# Changing a nanobody at its interface with an aminoglycoside phosphotransferase

The target was a Mycobacterium aminoglycoside phosphotransferase, possibly a single domain of it: MGVLERADDLAVRVFWFLGDHWLGHRSPTDEEVGELRAAAFQFSEEEAHGYDPLVARACDMATAVLELLSPLRTPDSVAKLKDASDAYQQARLR

The starting binder was a nanobody (VHH): QVQLVESGGGLVQAGGSLRLSCAASGYTRGIYEMGWFRQAPGKEREGVAAMLIHFGKPLYADSVKGRFTISRDKGKNTVYLQMDSLKPEDTATYYCAAAQPSPDGKEVEHWGQGTQVTVSS

A model of the two together, with the target as the first chain:
Amino acid sequence: MGVLERADDLAVRVFWFLGDHWLGHRSPTDEEVGELRAAAFQFSEEEAHGYDPLVARACDMATAVLELLSPLRTPDSVAKLKDASDAYQQARLR
Amino acid sequence: QVQLVESGGGLVQAGGSLRLSCAASGYTRGIYEMGWFRQAPGKEREGVAAMLIHFGKPLYADSVKGRFTISRDKGKNTVYLQMDSLKPEDTATYYCAAAQPSPDGKEVEHWGQGTQVTVSS
């Protein structure tokens, strides 16, 4: 799977995760969490620091996912993920 | 089998410093997060600091921000916790933990045996 396909896949998973979690007001299942984490793992630190701004925005989403799923997540972790998702969507439109 | 080796614990006076280290070995897949939890007698285990190794991002519990600094060794799955301005309430057993991806997308967590940190007044 190419990097753009991985980025779009992550963005779709984040979109539905945020929608189901916020709009549905329900806890994610272990399977949903595992799938989201796996999608985030498809990105690397090298890609995060690369020169492609769209890939960088995808890596911001991946980082925000892993932060949200960490035991050390902050109260703002959901908002950070939403902001990263919005930023990716804006970059993707260009 | 992933193995985690902690070191650097000990007895120190309040206001003092300690540096913990944790090295991961025996892994066949990349470690994406490493860090420390602590547990004091009669309390639940709590997260202290973590490094999102996959992206190089530190995370901290509010109670240690500004006093503790997590860092990593380049090219190794080794993290360090510099603990400055130690307080008696930092007294606990500190456990290194590491997380890695599994083939089915779930997380596999590994834990060290713990190292004692005692801060006397």
């Amino acid at each position: 799977m190419g990097v753009l396909e991985r980025a779009d896949d992550l963005a779709v998973r984040v979109f539905w995760f945020l929608g189901d979690h916020w709009l549905g007001h329900r806890s994610p299942t272990d399977e949903e969490v595992g799938e989201l984490r796996a999608a985030a793992f498809q990105f690397s630190e090298e890609e995060a620091h690369g020169y492609d701004p769209l890939v960088a925005r995808a890596c911001d989403m991946a980082t925000a996912v892993l932060e949200l799923l960490s035991p050390l997540r902050t109260p703002d972790s959901v908002a950070k993920l939403k902001d990263a998702s919005d930023a990716y969507q804006q970059a993707r439109l260009r | 089998q992933v193995q985690l080796v902690e070191s650097g614990g000990g007895l120190v006076q309040a206001g003092g410093s300690l540096r913990l280290s944790c090295a991961a070995s025996g892994y066949t897949r990349g470690i994406y997060e490493m860090g420390w939890f602590r547990q004091a007698p009669g309390k639940e285990r709590e997260g202290v600091a973590a490094m999102l190794i996959h992206f190089g991002k530190p995370l901290y519990a509010d109670s240690v921000k500004g006093r503790f600094t997590i860092s990593r060794d380049k090219g190794k799955n080794t993290v360090y916790l510099q603990m400055d301005s130690l307080k008696p309430e930092d007294t606990a057993t500190y456990y290194c933990a590491a997380a890695q991806p599994s083939p089915d997308g779930k997380e596999v967590e590994h834990w060290g045996q713990g190292t004692q940190v005692t801060v006397s007044s």

The site combined helices with the loops at target residues F43–S44 and S70–L72. It offered nonpolar surface at F41, F43, L66, P71 and L72, alongside the charged R37, E45 and E67. The binder's CDR2 lay across F43, L66 and E67, its CDR1 and CDR3 met R37 and F41, and its framework reached P71 and E45.

Every structure and outcome here reflects a model's prediction, and none was measured at the bench. Each mutant was compared with the parent, the best design up to that point. Numbering runs sequentially along each chain and follows no antibody scheme.

## 1. Position 30

The first mutant changed G to N at position 30 in CDR1, where the glycine had no steady contact with the target. It scored about level with the parent and was not kept. N30 reached the target's F41, but a small polar side chain probably gained little against that aromatic ring.

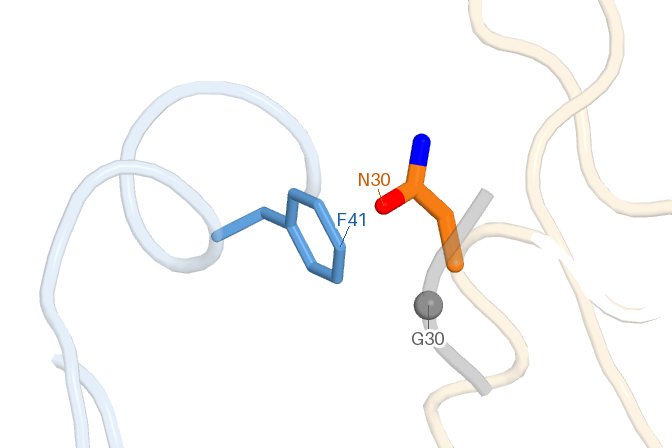
G to N at position 30 beside target F41, with the old side chain gray, the new one orange and target residues blue. Throughout, dashed lines are the polar contacts of just the one model drawn; the text follows the consensus of the predictions, so the two can differ.

## 2. Positions 52 and 105

Two changes came together: L to I at position 52 in CDR2, and G to H at position 105 in CDR3. L52 had rested on the target's L66 and E67, while G105 only grazed G34 and R37.

The pair was expected to hurt and was dropped. The mutant could not be placed reliably on the target, leaving no contacts to show which change was responsible.

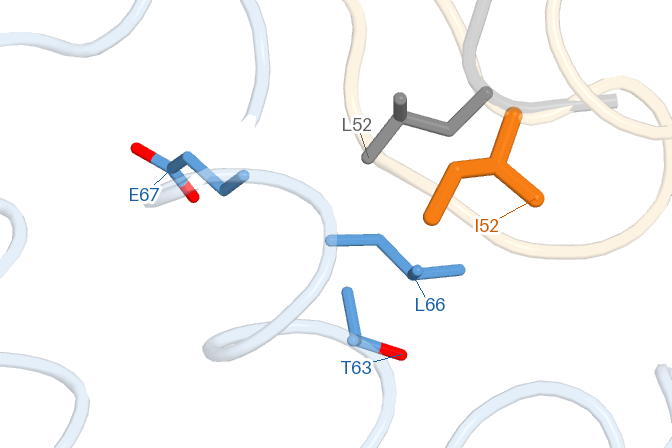
L to I at position 52, overlaid on the parent's pose, with target T63, L66 and E67.

## 3. Position 99

Next came A to R at position 99 in CDR3, where the alanine made no lasting contact. This mutant was a better predicted binder and became the parent.

R99 lay against the target's P71 and hydrogen-bonded to the backbone of L69. That reach apparently outweighed two costs: its positive charge sat near the target's R37, and the binder's H54 lost its backbone hydrogen bonds to F41 and F43.

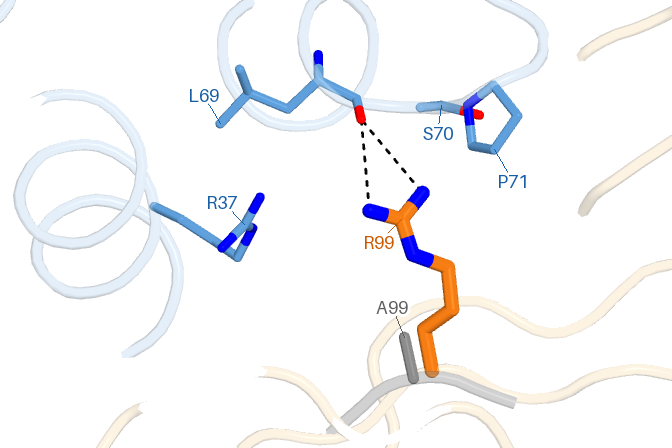
A to R at position 99, with target R37, L69, S70 and P71.

## 4. Position 32

This mutant changed Y to V at position 32 in CDR1. The tyrosine had touched the target's R37 and F41 and hydrogen-bonded to R37. The score was essentially unchanged, so the parent stayed.

V32 kept only the F41 contact, while the binder's H54 regained its bond to F43 and F55 reached A48. A smaller nonpolar residue seemed sufficient here.

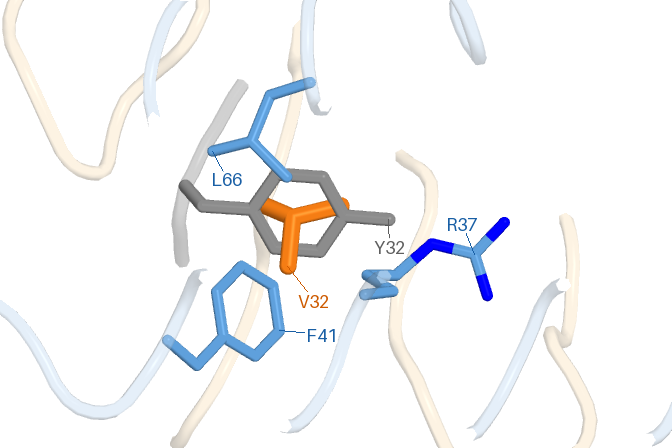
Y to V at position 32, with target R37, F41 and L66.

## 5. Position 105

The change was G to N at position 105, where the glycine had no consistent target contact. The mutant scored above the parent and replaced it, carrying R99 along.

N105 settled against the target's E31 and G34. The binder's H54 recovered both backbone hydrogen bonds, and R99 no longer sat close to R37. The benefit may have come partly from a better seating of the whole binder.

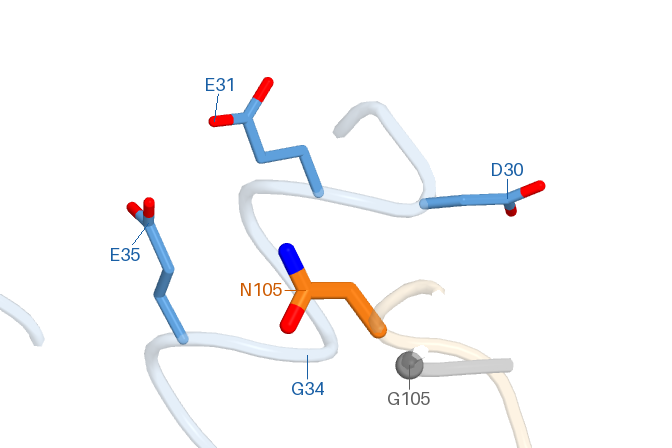
G to N at position 105, with the old binder overlaid on the new pose beside target D30, E31, G34 and E35.

## 6. Position 55

In CDR2, the change was F to V at position 55, whose ring had nestled among the target's F43, S44, A62, T63 and L66. The mutant was inferior by the score and was set aside.

V55 merely brushed T63, and the binder's K57 and R99 now sat near like charges, the target's K80 and R37. Valine was probably too short to fill the space the ring had occupied.

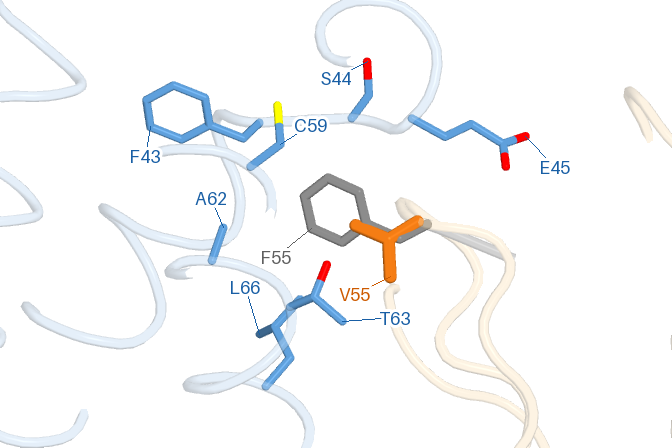
F to V at position 55, with target F43, S44, E45, C59, A62, T63 and L66.

## 7. Positions 32 and 105

This mutant combined Y to W at position 32 with N to I at position 105. Y32 had contacted the target's R37 and F41, and N105 had met E31 and G34. It was a poorer predicted binder, so neither change was kept.

W32 extended its contacts to L66 and L69. I105 lost E31 but kept G34 and hydrogen-bonded through its backbone to R37. These broader contacts did not explain the decline.

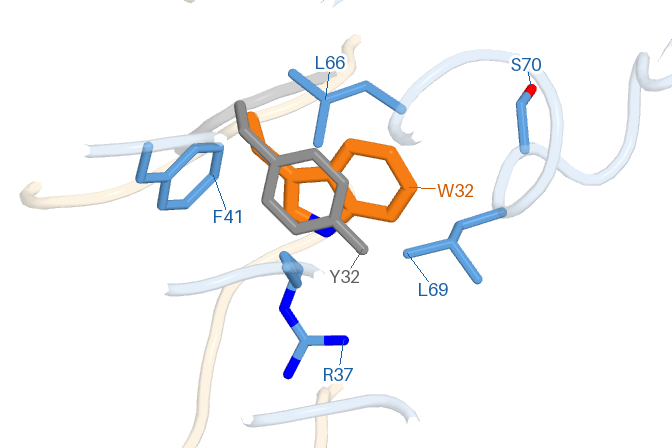
Y to W at position 32, with target R37, F41, L66, L69 and S70.

## 8. Position 99

The change was R to E at position 99, reversing the charge of a side chain that leaned on the target's P71. The mutant scored far below the parent and was discarded.

No dependable binding mode emerged. Although an acid might seem suited to the nearby target R37, glutamate's side chain cannot donate a hydrogen bond to a backbone carbonyl, and its charge may have been unwelcome beside P71.

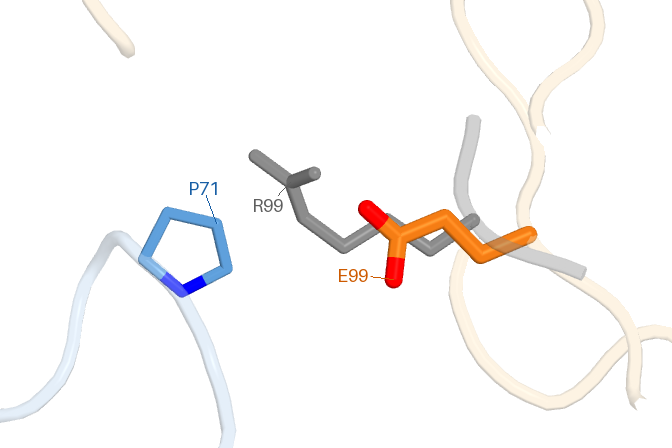
R to E at position 99, with target P71.

## 9. Position 99

Another mutant changed R to P at position 99, again replacing the residue that met the target's P71. This was expected to hurt greatly, and R99 stayed.

The binder's placement became uncertain. Proline lacks arginine's reach and restricts the backbone, so it may also have distorted the base of CDR3.

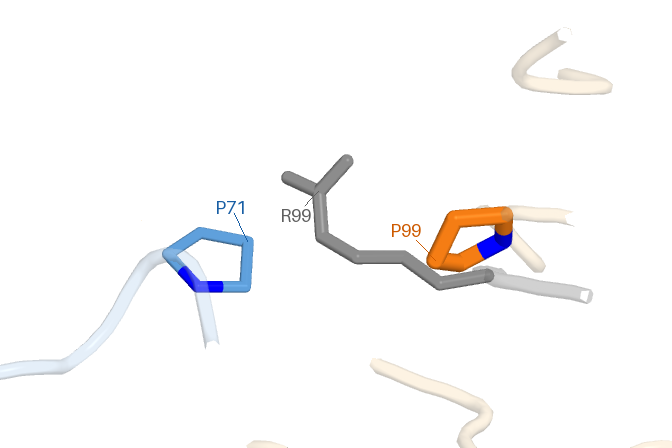
R to P at position 99, with target P71.

## 10. Positions 52 and 59

Both changes lay in CDR2: L to F at position 52 and L to G at position 59. L52 had covered the target's L66 and E67, and L59 had covered E67 and L72. The mutant was far inferior by the score and was dropped.

It had no trustworthy docked structure. Crowding by phenylalanine or a gap left by glycine could each have disrupted the fit.

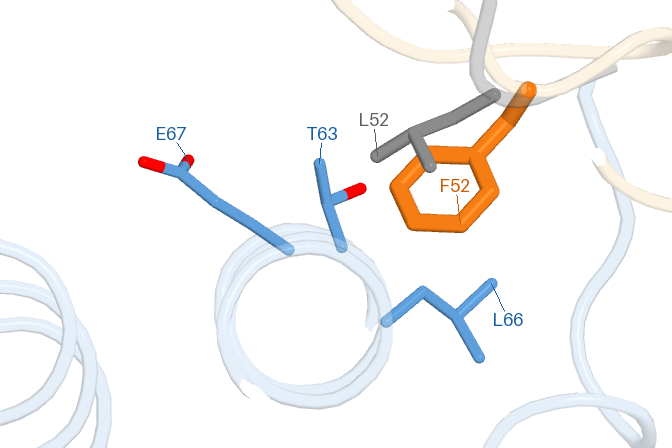
L to F at position 52, overlaid on the parent's pose, with target T63, L66 and E67.

## 11. Positions 32 and 52

Here Y to W at position 32 accompanied L to D at position 52. The tyrosine had touched the target's R37 and F41, and the leucine L66 and E67. The result was a much poorer predicted binder, and the parent stood.

No clear orientation was found. Aspartate would put a negative charge beside nonpolar L66 and acidic E67, a plausible cause, though W32 could have contributed.

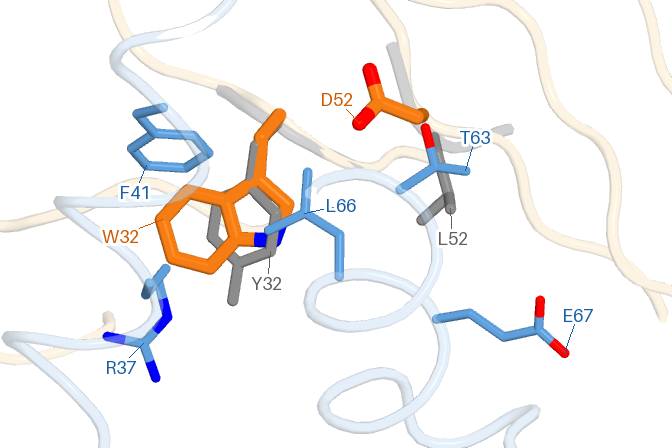
L to D at position 52 and Y to W at position 32, overlaid on the parent's pose, with target R37, F41, T63, L66 and E67.

## 12. Position 32

This mutant changed Y to R at position 32, where the ring lay against the target's R37 and F41. It scored well below the parent, a large drop, and was not kept.

The prediction could not settle on an interface. Arginine probably brought repulsion with R37 to a spot where uncharged tyrosine and valine had both been tolerated.

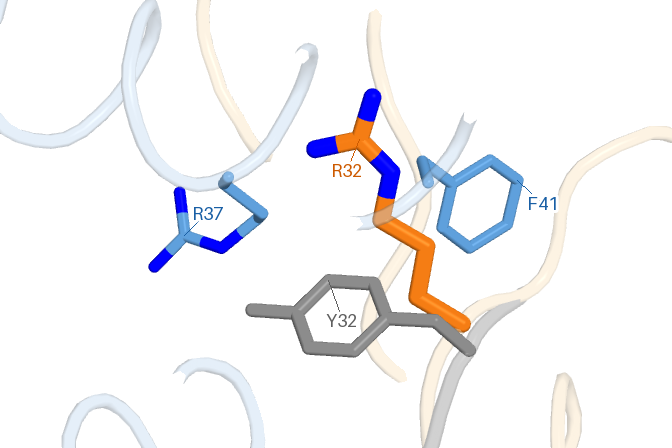
Y to R at position 32, with target R37 and F41.

## 13. Position 55

The change was F to T at position 55, replacing the ring held among the target's F43, S44, A62, T63 and L66. It was expected to hurt, so F55 remained.

T55 only skimmed E45, A48, H49 and T63, and the like-charge pairings seen with valine returned. Polar or nonpolar, a small branched residue apparently could not fill this pocket.

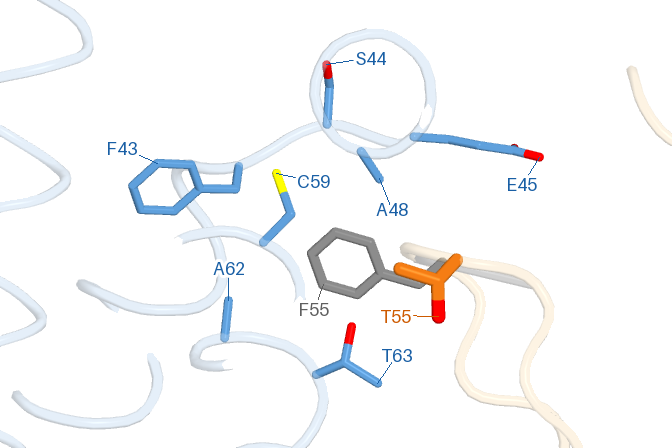
F to T at position 55, with target F43, S44, E45, A48, C59, A62 and T63.

## 14. Positions 32 and 99

This mutant paired Y to P at position 32 with R to E at position 99. Y32 had met the target's R37 and F41, and R99 had met P71. By the score it was greatly inferior, and it was discarded.

Its position on the target was unresolved. E99 alone had done the same, so little could be learned about P32.

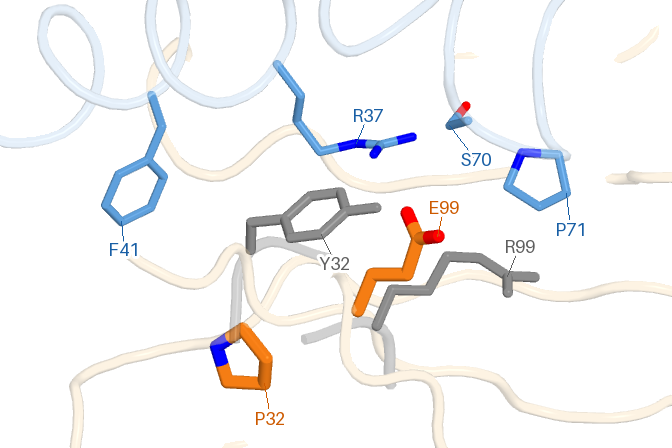
R to E at position 99 and Y to P at position 32, with target R37, F41, S70 and P71.

## 15. Position 99

Next was R to L at position 99, at the contact with the target's P71. The mutant scored below the parent and was not adopted.

L99 still touched P71, so that contact alone did not account for arginine's advantage. Arginine's ability to hydrogen-bond to the L69 backbone, seen when it was introduced, may have made the difference.

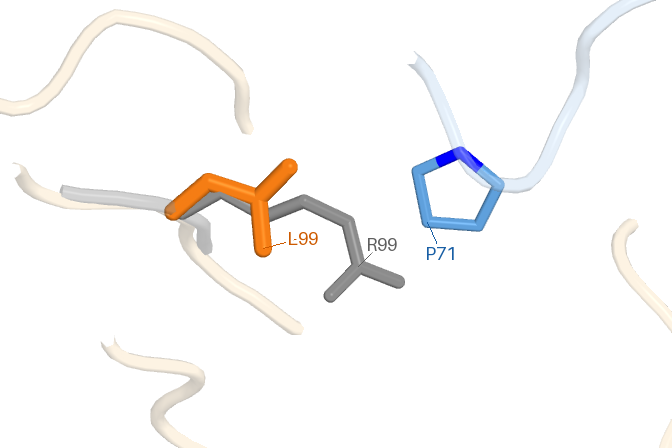
R to L at position 99, with target P71.

## 16. Position 101

In CDR3, the change was P to I at position 101. The proline had touched the target's F41 in the starting design but had no steady contact in this parent. The mutant was superior by the score and became the parent, retaining R99 and N105.

I101 pressed against the target's R37 and F41, and the binder's Y32 now reached L66. Isoleucine likely covered the F41 ring and the nonpolar stem of R37 better than the compact proline had.

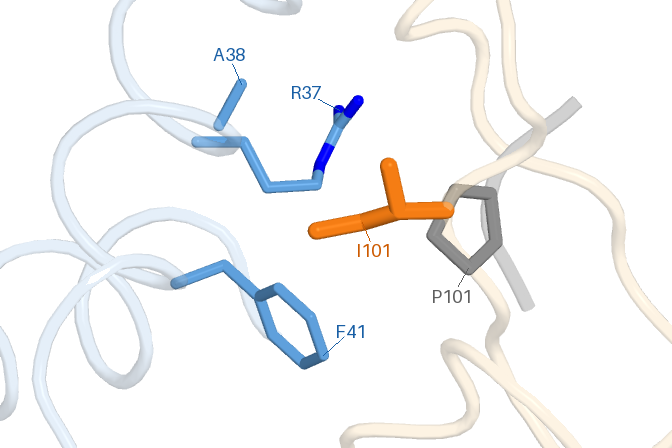
P to I at position 101, with target R37, A38 and F41.

## 17. Position 99

The new parent received R to P at position 99. Its arginine had touched the target's P71 and hydrogen-bonded to the L69 backbone. This was a far poorer predicted binder and was dropped.

Once more, no reliable complex was predicted. I101 evidently could not offset the lost side chain or the possible backbone strain.

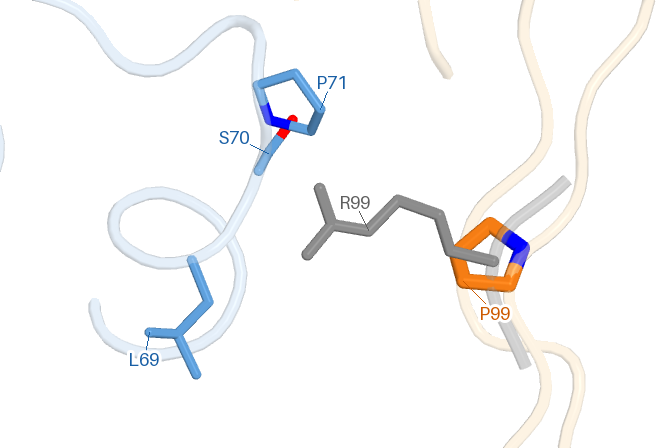
R to P at position 99, with target L69, S70 and P71.

## 18. Positions 32 and 107

This mutant joined Y to V at position 32 with E to L at position 107 in CDR3. Y32 had touched the target's R37, F41 and L66, with a hydrogen bond to R37. E107 had lain against R37 in a salt bridge. Together the changes were expected to help, and both entered the parent.

V32 kept F41 and L66, L107 rested on R37, and the binder's E33 fitted more closely against S70. Nonpolar contact may have compensated for the lost polar bonds to R37. Valine alone had been neutral, but in an earlier parent, so neither change could take sole credit.

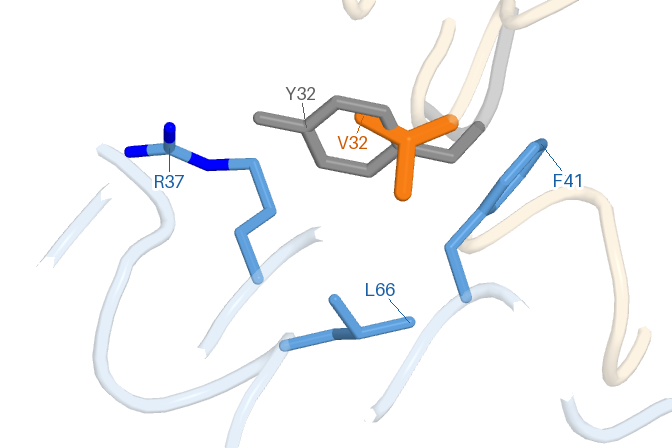
Y to V at position 32, with target R37, F41 and L66.

## 19. Positions 59 and 101

The changes were L to A at position 59 and I to L at position 101. L59 had touched the target's E67 and L72, and I101 had touched R37 and F41. The mutant scored far below the parent and was not kept.

It could not be docked with confidence. Shortening L59 probably removed useful contact, though leucine's different branching at position 101 could also have mattered.

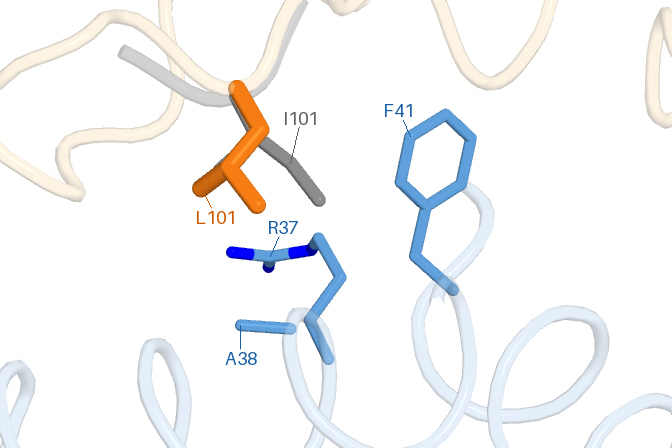
I to L at position 101, overlaid on the parent's pose, with target R37, A38 and F41.

## The resulting design

The best design was mutant 18: QVQLVESGGGLVQAGGSLRLSCAASGYTRGIVEMGWFRQAPGKEREGVAAMLIHFGKPLYADSVKGRFTISRDKGKNTVYLQMDSLKPEDTATYYCAARQISPDNKLVEHWGQGTQVTVSS

It differed from the start at V32, R99, I101, N105 and L107. It scored far above the starting design, and its interface was predicted with confidence.

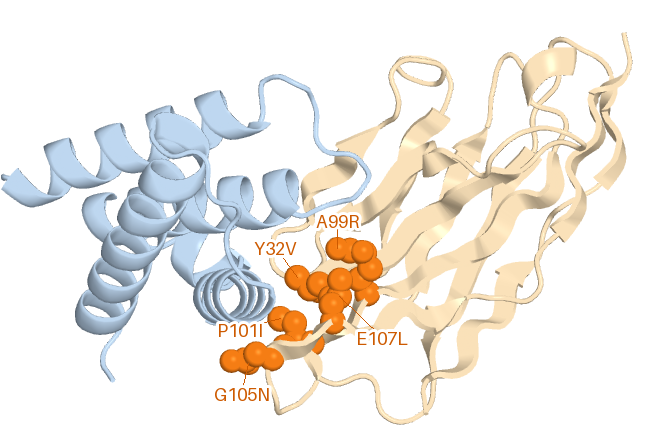
The whole final complex, with the target pale blue, the binder pale orange and the side chains that differ from the start as orange spheres.

## What this target wants from a binder

The predictions favored a large aromatic side chain at binder position 55, among the target's F43, A62, T63 and L66. Leucines at 52 and 59 covered L66, E67 and L72. Every mutant replacing either fared worse, though always with a second change present.

At position 99 they favored arginine, reaching P71 and the L69 backbone despite the nearby R37. Around the target's R37 and F41, they favored the nonpolar set of V32, I101 and L107, with N105 beside G34. A salt bridge to R37 was dispensable.

Other binder contacts were present but untested. H54 hydrogen-bonded to the target's backbone at F41, F43 and E45, E33 bonded to S70, and framework F37 met P71. K57 formed a salt bridge with E67, as did R72 and K74 with E45.

The predictions argued against small residues at 55, arginine at 32, and glutamate, proline or, less severely, leucine at 99. Added contacts alone did not ensure a better predicted binder.